We start with a nanobody and its target, an IPExxxVDY family protein from Bacteroidota.

Here is the target: MQLLTLDLEDDYLLIGIHSTEEDYRLAYLLNKHLETKLIHYKHHLDFKNSDAQFPLFEFNDENNFMSYYLINNKYIQVVKTKNEGLFEGDYSTISYLIPEKKKIDYFLKIKGCNQSNFVKKLVDKLNNINQIITAYAIDPNTLKSKNHLIF

And here is the starting nanobody: AVQLQASGGGFVQPGGSLRLSCAASGFTVSTKQMNWFRQAPGKEREFVSEIKGSGGRTYYADSVKGRFTISRDNSKNTVYLQMNSLRAEDTATYYCAKLEVRGYYEPPKYYWGQGTQVTVSS

Predicted structure:
């Protein structure tokens, strides 16, 4: 079990977001409504023995000692069955960052805040954004794939 | 008891139109988030459209945007999905749903209606 690097946990807030928006559009919406400055992080989350790369956006709020990460839960690969041509005869595969939460499109990970009142206000704000179908907080310790959120 | 009755499905040729209805009982649709989802055989249920409770703002999956319109008639306590320019890939069982937000650490609860079949075929 357990290398308790695990027991050296960083406290962070994790929100699951269900939205059909593209990641850059969702980042823009979050910046507008949460007054953040999420920008595309130049690296992806990737894993050994997988071609999947999960984009993310980052905002470090140094004034409040908080960090925000908007993370894709899905990576879609188009597998071509022959030459190029524009997506001919191809099929897609989907990889999930957290496979036990396939209905979640994005995770919003926030370091530096432990107040429960912050969670309530944040979830309320997110659910009032038209392009967010629903959002809710997730206890990371209930996730089998929790280690995929360490970066 | 929340009950949702979807109707209006059927067979239609590509390019045709259908209007689905979702009659609600046990709650008033005028202030609630109402959704349409669909499920093709062998696939997972997918989001189609929603109408938010406050303000009646609408949102659509990209695959149906511009072709489908969600609306509600509060006097009939009914939500509609107008489907135009139908394509073969729209073939599915369509479900209406009421979405209930519970706690901040709980996934929302969906109350599902019975599905209505839409088949788009030449």
């Amino acid at each position: 079990m357990q290398l308790l690097t695990l027991d050296l946990e960083d406290d962070y807030l994790l929100i699951g977001i269900h939205s059909t928006e593209e990641d850059y559009r969702l980042a823009y919406l979050l910046n507008k409504h949460l007054e953040t400055k999420l920008i595309h992080y130049k690296h992806h989350l990737d894993f050994k023995n997988s071609d999947a790369q999960f984009p993310l956006f980052e905002f470090n709020d140094e004034n409040n000692f908080m960090s925000y990460y908007l993370i894709n839960n899905k990576y879609i690969q188009v597998v071509k069955t022959k030459n190029e041509g524009l997506f001919e005869g191809d099929y897609s595969t989907i990889s999930y960052l957290i496979p036990e939460k396939k209905k979640i499109d994005y995770f919003l990970k926030i370091k530096g805040c432990n107040q429960s009142n912050f969670v309530k206000k944040l979830v309320d704000k997110l659910n009032n954004i038209n392009q967010i179908i629903t959002a809710y907080a997730i206890d990371p310790n209930t996730l089998k794939s929790k280690n995929h959120l360490i970066f | 008891a929340v009950q949702l009755q979807a109707s209006g499905g059927g067979f239609v040729q590509p390019g045709g139109s259908l209007r689905l209805s979702c009659a609600a009982s046990g709650f008033t649709v005028s202030t609630k988030q109402m959704n349409w989802f669909r499920q093709a055989p062998g696939k997972e249920r997918e989001f189609v459209s929603e109408i938010k409770g406050s303000g009646g703002r609408t949102y659509y999956a990209d695959s149906v945007k511009g072709r489908f319109t969600i609306s509600r008639d509060n006097s009939k306590n009914t939500v509609y999905l107008q489907m135009n320019s139908l394509r073969a890939e729209d073939t599915a069982t369509y479900y209406c749903a009421k979405l209930e937000v519970r706690g901040y650490y709980e996934p929302p609860k969906y109350y599902w209606g019975q599905g209505t079949q839409v088949t788009v075929s030449s």

Nothing here is measured: the structures are predicted, and each effect comes from comparing their computed interface scores. Numbering runs sequentially along each chain, without an antibody scheme.

Let's see how the nanobody sits. Its Gln33, in CDR1, and Lys52, in CDR2, hydrogen-bond to the backbone of a target strand, at Ile133 and Ile132 respectively. Also in CDR2, Arg57 bonds to target Asn130, and Tyr59 to target Thr20 and Glu21. Framework Phe47 rests on target Thr20 and Ile133. In CDR3, Tyr104 and Tyr105 lie against a target helix, while Pro107 and Pro108 meet target Tyr136.

## Mutant 1

With Glu50Gln/Pro107Phe, predicted binding is far weaker. The glutamate, in CDR2, only grazes target Asn130 and Ile133, while the proline sits against target Tyr136. Phenylalanine adds bulk and frees the backbone, which may upset CDR3, but the mutant cannot be placed reliably, so we can't assign the blame.

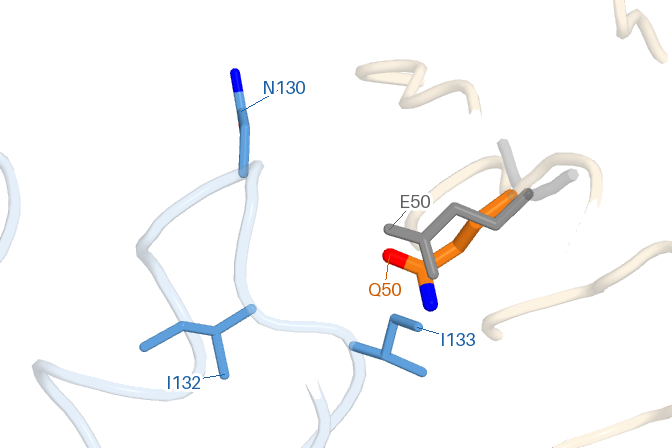
Glu50Gln beside target Asn130, Ile132 and Ile133, with the old side chain gray, the new one orange and target residues blue. Throughout, dashed lines are the polar contacts of just the one model drawn; the description keeps to bonds found in a majority of the models.

## Mutant 2

Gln33Asn/Lys52Val is predicted to destabilize the complex severely. Both original side chains bond to the target strand's backbone. Asparagine is shorter, and valine has no side-chain donor, so both bonds may be lost, although the mutant's pose is too uncertain to tell. We keep the starting design.

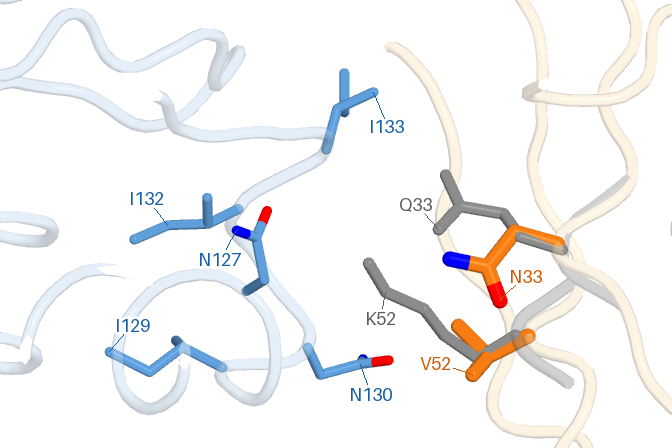
Gln33Asn/Lys52Val, laid onto the earlier design's pose, near target Asn130, Ile132 and Ile133.

## Mutant 3

Tyr104Val gives stronger predicted binding and becomes the best design so far. Tyrosine lies along Lys120, Val123 and Asp124 of the target helix. Valine trades the Asp124 contact for target Val119 and keeps the backbone-to-backbone hydrogen bond with target Ala137. A compact hydrophobic group seems to nestle better against the helix's valines.

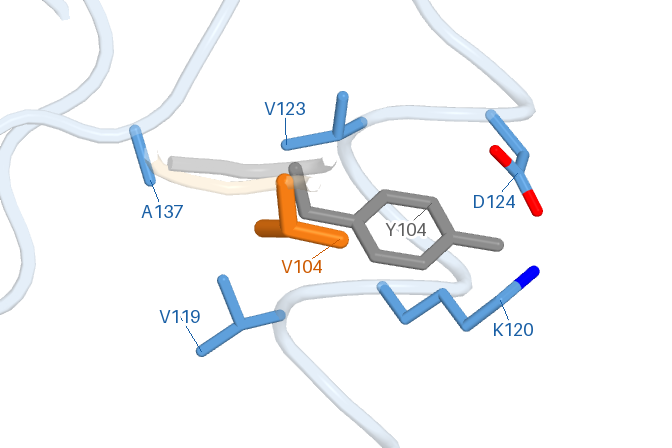
Tyr104Val with target Val119, Lys120, Val123, Asp124 and Ala137.

## Mutant 4

Next, Tyr105Ile/Pro107Arg is far inferior by the score. The tyrosine covers target Val119, Ala137 and Ile138, and the proline meets target Tyr136. Removing both rings and adding a charge plausibly spoils this nonpolar patch, but there is no dependable pose to inspect.

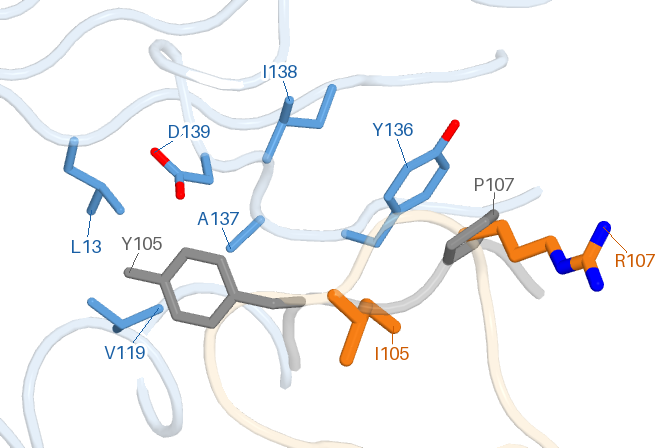
Tyr105Ile/Pro107Arg near target Val119, Tyr136, Ala137 and Ile138.

## Mutant 5

Gln33Asn/Tyr105Phe weakens predicted binding. Asparagine loses the bond to target Ile133's backbone, and phenylalanine keeps target Val119 and Ala137 but lets go of Ile138. Binder Val104 also slips off target Val119. New packing by binder Glu50 and Tyr59 on target Ile133 apparently doesn't compensate.

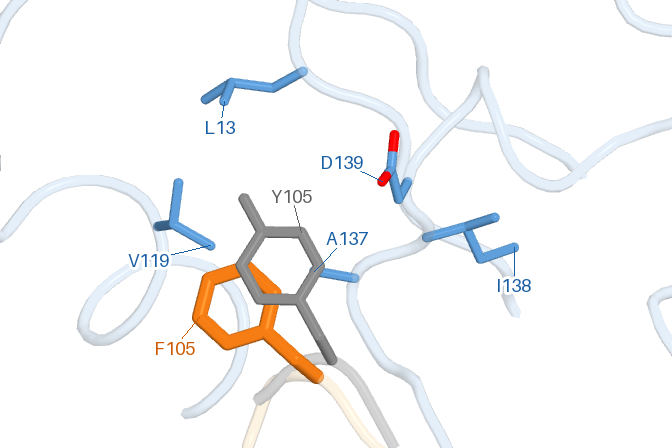
Tyr105Phe among target Leu13, Val119, Ala137 and Ile138.

## Mutant 6

Arg57Ser/Leu99Ile is predicted to stabilize the complex, and we carry both swaps forward. Arginine leans on target Asn130, which serine only brushes. Position 99, in CDR3, skims target Ile133 and Thr134 either way. Elsewhere, binder Tyr110 gains a hydrogen bond to target His18. The benefit may be indirect, since the local contacts don't explain it.

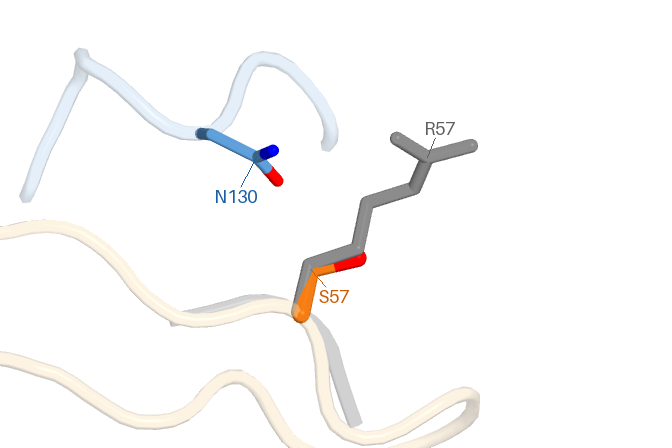
Arg57Ser next to target Asn130.

## Mutant 7

Predicted binding is much weaker with Val104Trp/Pro107Val. Tryptophan keeps the backbone bond to target Ala137 but misses target Val119, as tyrosine does at this position. Valine at 107 still touches target Tyr136. The cost could come from bulk against the helix, the loss of proline's rigidity, or both.

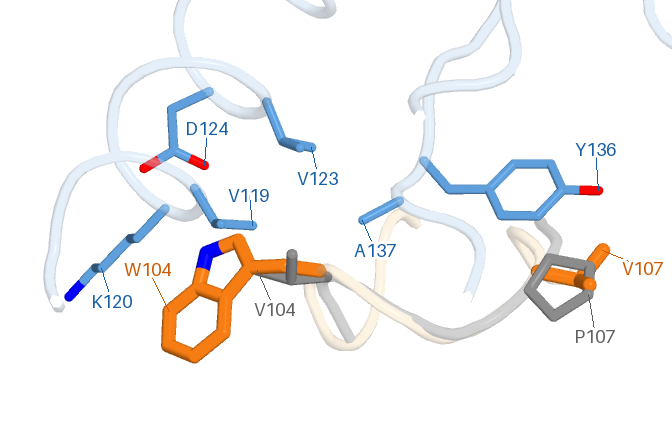
Val104Trp/Pro107Val with target Val119, Val123, Tyr136 and Ala137.

## Mutant 8

Ser57Gly/Val104Ile leaves the score about level, so we take neither swap. Glycine bonds to target Asn130 through its backbone. Isoleucine loses target Val119 but holds Lys120, Val123 and the Ala137 bond. Like valine, it branches close to the backbone, which may be why it is tolerated.

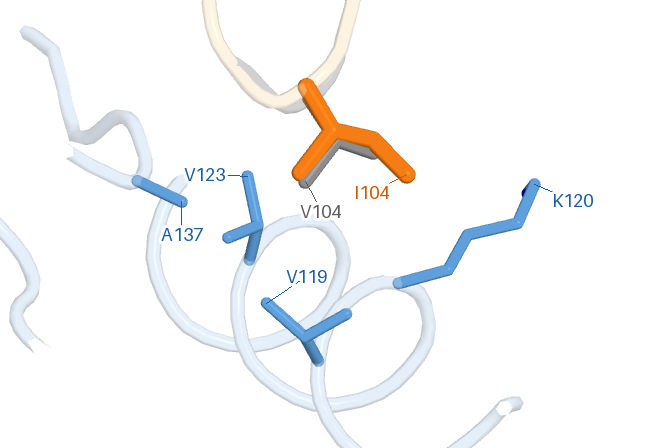
Val104Ile beside target Val119, Lys120, Val123 and Ala137.

## Mutant 9

Lys52Arg is inferior by the score. In the best design so far, lysine bonds to the target backbone at Asn127 and Ile132 and lies against Asn130. Arginine keeps those bonds and adds one to target Ile129, but the Asn130 packing goes, as does binder Tyr59's packing on target Glu21. Notice that an extra hydrogen bond need not help: the broader group may disturb the surrounding fit.

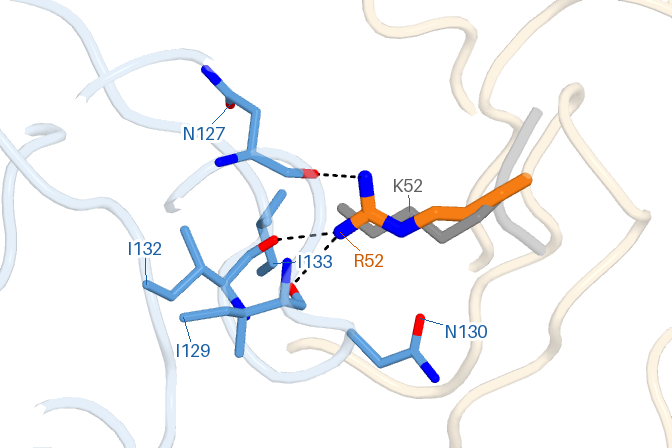
Lys52Arg near target Asn127, Ile129, Asn130 and Ile132.

## Mutant 10

For Lys52Ile/Tyr110Leu, predicted binding falls sharply. Lysine donates hydrogen bonds to the target backbone, and the tyrosine bonds to target His18 and Thr134. Neither new side chain can do that, which is a likely explanation, though no trustworthy pose emerges.

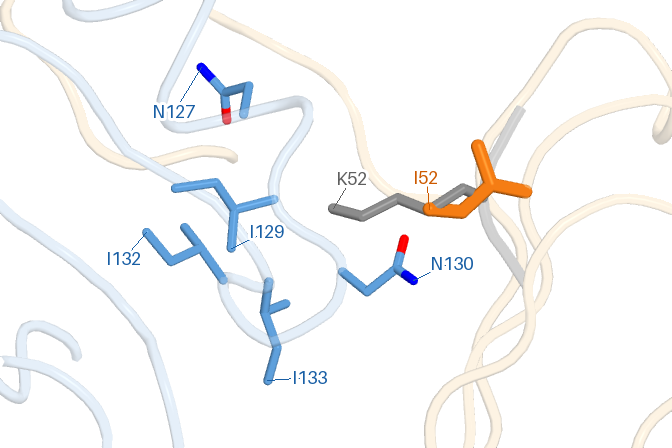
Lys52Ile, laid onto the earlier design's pose, with target Asn127, Asn130 and Ile132.

## Mutant 11

Lys32Ser/Glu50Met is superior by the score and is now the best design so far. Position 32, in CDR1, has no lasting target contact before or after. Methionine settles onto target Ile133, which glutamate hardly reaches. Replacing a charge beside that hydrophobic residue makes chemical sense, but we can't separate the two swaps.

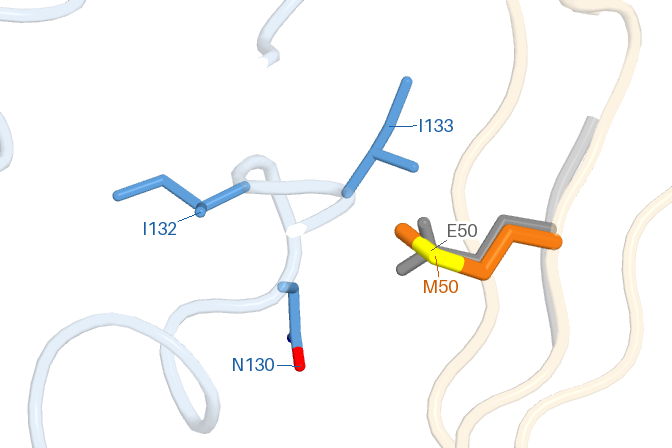
Glu50Met beside target Asn130, Ile132 and Ile133.

## Mutant 12

With Ser57Gly/Pro108Ala, predicted binding is essentially unchanged, and we leave both swaps behind. Serine by now bonds to target Asn130, and glycine gives that up. Alanine retains target Thr134 but not Tyr136, and binder Tyr105 loses target Val119. These contacts seem to allow some slack.

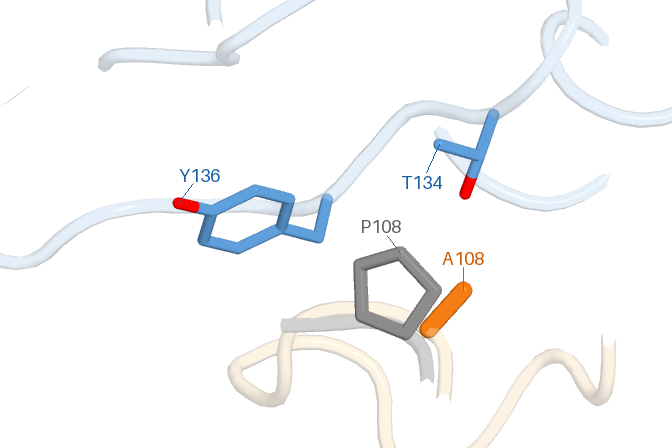
Pro108Ala with target Thr134 and Tyr136.

## Mutant 13

Pro107Leu is predicted to destabilize the complex. Leucine still meets target Tyr136, while binder Tyr105 comes off target Val119. We have just seen that loss tolerated, so my reading is that proline matters for shaping CDR3.

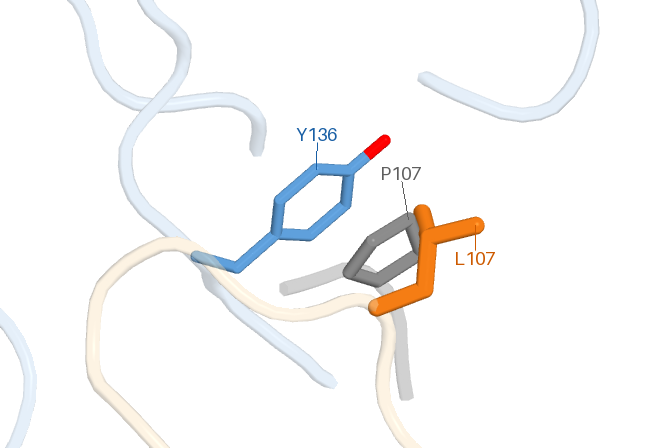
Pro107Leu against target Tyr136.

## Mutant 14

Gln33Ser/Met50Ile makes predicted binding weaker. Both swaps loosen the hold on target Ile133: serine loses the backbone bond, and isoleucine makes only glancing contact. Both are probably too short. Binder Lys52 gains a bond to target Ile129, and binder Ile99 a contact with target Thr134, without making up the difference.

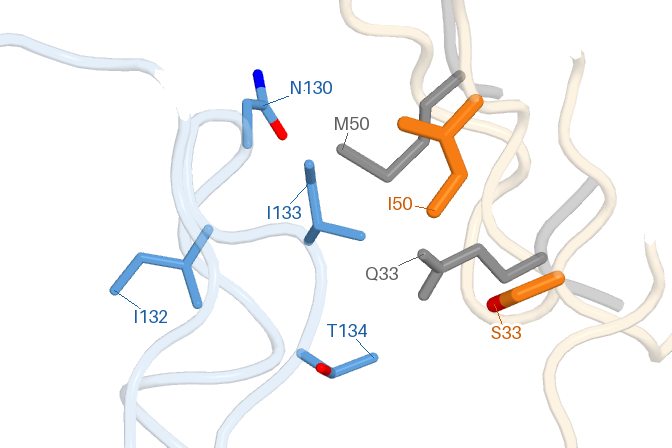
Gln33Ser/Met50Ile near target Asn130, Ile132, Ile133 and Thr134.

## Mutant 15

By the score, Val104Met is inferior. Methionine touches the same target residues, Val119, Lys120 and Val123, and keeps the Ala137 bond, so the contacts offer no explanation. Perhaps a flexible, unbranched chain steadies this backbone pairing less well.

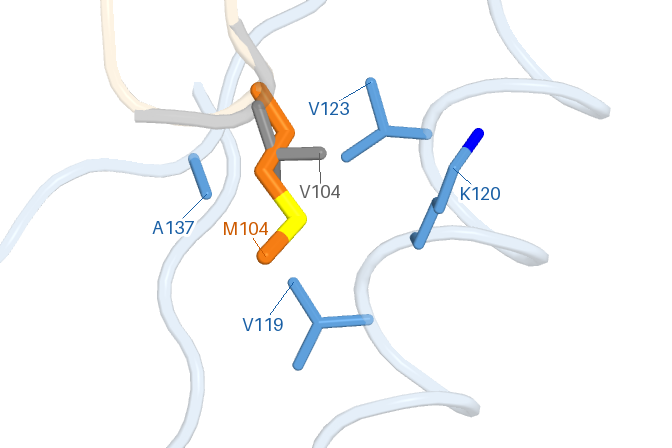
Val104Met with target Val119, Lys120, Val123 and Ala137.

## Mutant 16

Gln33Lys/Val101Ile makes little difference to predicted binding, so the best design so far stands. Lysine preserves the bond to target Ile133, suggesting that position 33 needs a donor with enough reach. Position 101, in CDR3, shifts from target Asn127 to Thr134. Meanwhile, binder Lys52 trades its hold on target Asn130 and Ile132 for a bond to the backbone of Asn128.

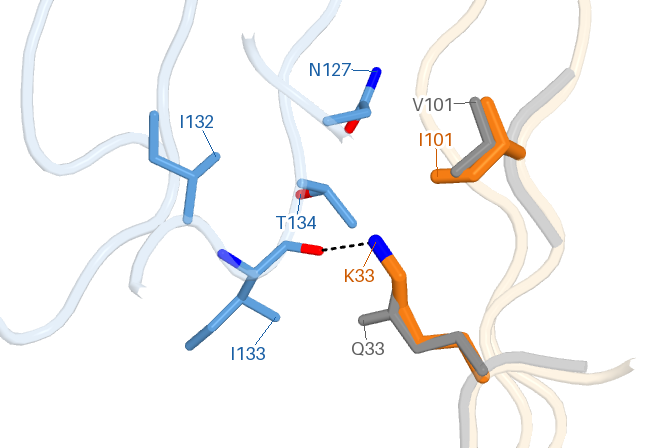
Gln33Lys/Val101Ile near target Asn127, Ile132, Ile133 and Thr134.

## Mutant 17

Met50Ile/Tyr105Ala is predicted to destabilize the complex greatly. Isoleucine again scarcely reaches target Ile133. Where tyrosine spans target Val119, Ala137 and Ile138, alanine merely brushes Tyr136 and Ala137. Lost hydrophobic packing at both sites is the likely cause.

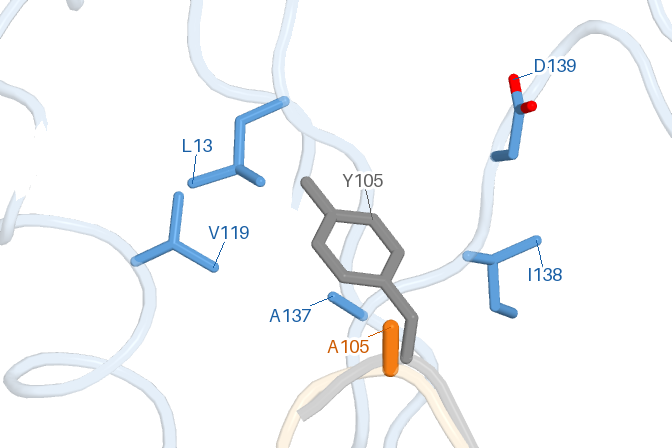
Tyr105Ala among target Leu13, Val119, Ala137 and Ile138.

## What this target wants

The best design overall is mutant 11, carrying Lys32Ser/Glu50Met/Arg57Ser/Leu99Ile/Tyr104Val. Its predicted binding is far stronger than the starting design's, and its interface is modelled with confidence.

Here is its sequence: AVQLQASGGGFVQPGGSLRLSCAASGFTVSTSQMNWFRQAPGKEREFVSMIKGSGGSTYYADSVKGRFTISRDNSKNTVYLQMNSLRAEDTATYYCAKIEVRGVYEPPKYYWGQGTQVTVSS

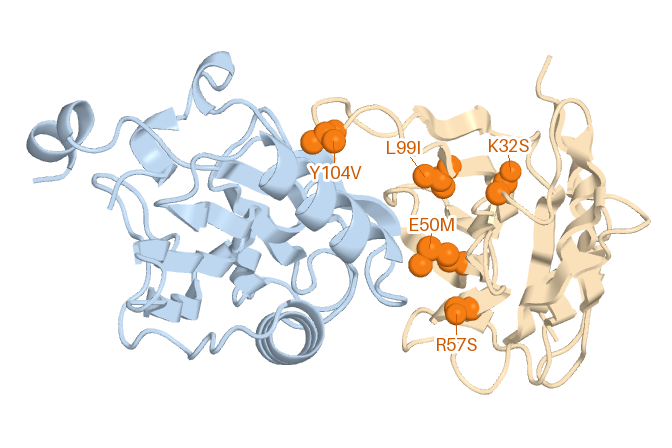
The whole final complex, target pale blue and binder pale orange, with side chains that differ from the start as orange spheres.

So what do the predictions favor? Around the target's Ile132 and Ile133, they favor long hydrogen-bond donors on the binder: lysine at 52, and glutamine or perhaps lysine at 33. Methionine at 50 joins Phe47 in covering that second isoleucine, while binder Tyr59 and Tyr110 supply bonds to target Thr20, Glu21 and His18.

In CDR3, they favor a compact, branched residue such as valine at 104 against the target helix, tyrosine at 105 and proline at 107. Binder positions 57, 101 and 108 look more forgiving.

They argue against arginine at 52, aromatic or long flexible residues at 104, and replacing Pro107. On the evidence of paired swaps, we should also avoid nonpolar residues at 52, shorter side chains at 33 and 50, and losing the ring at 105.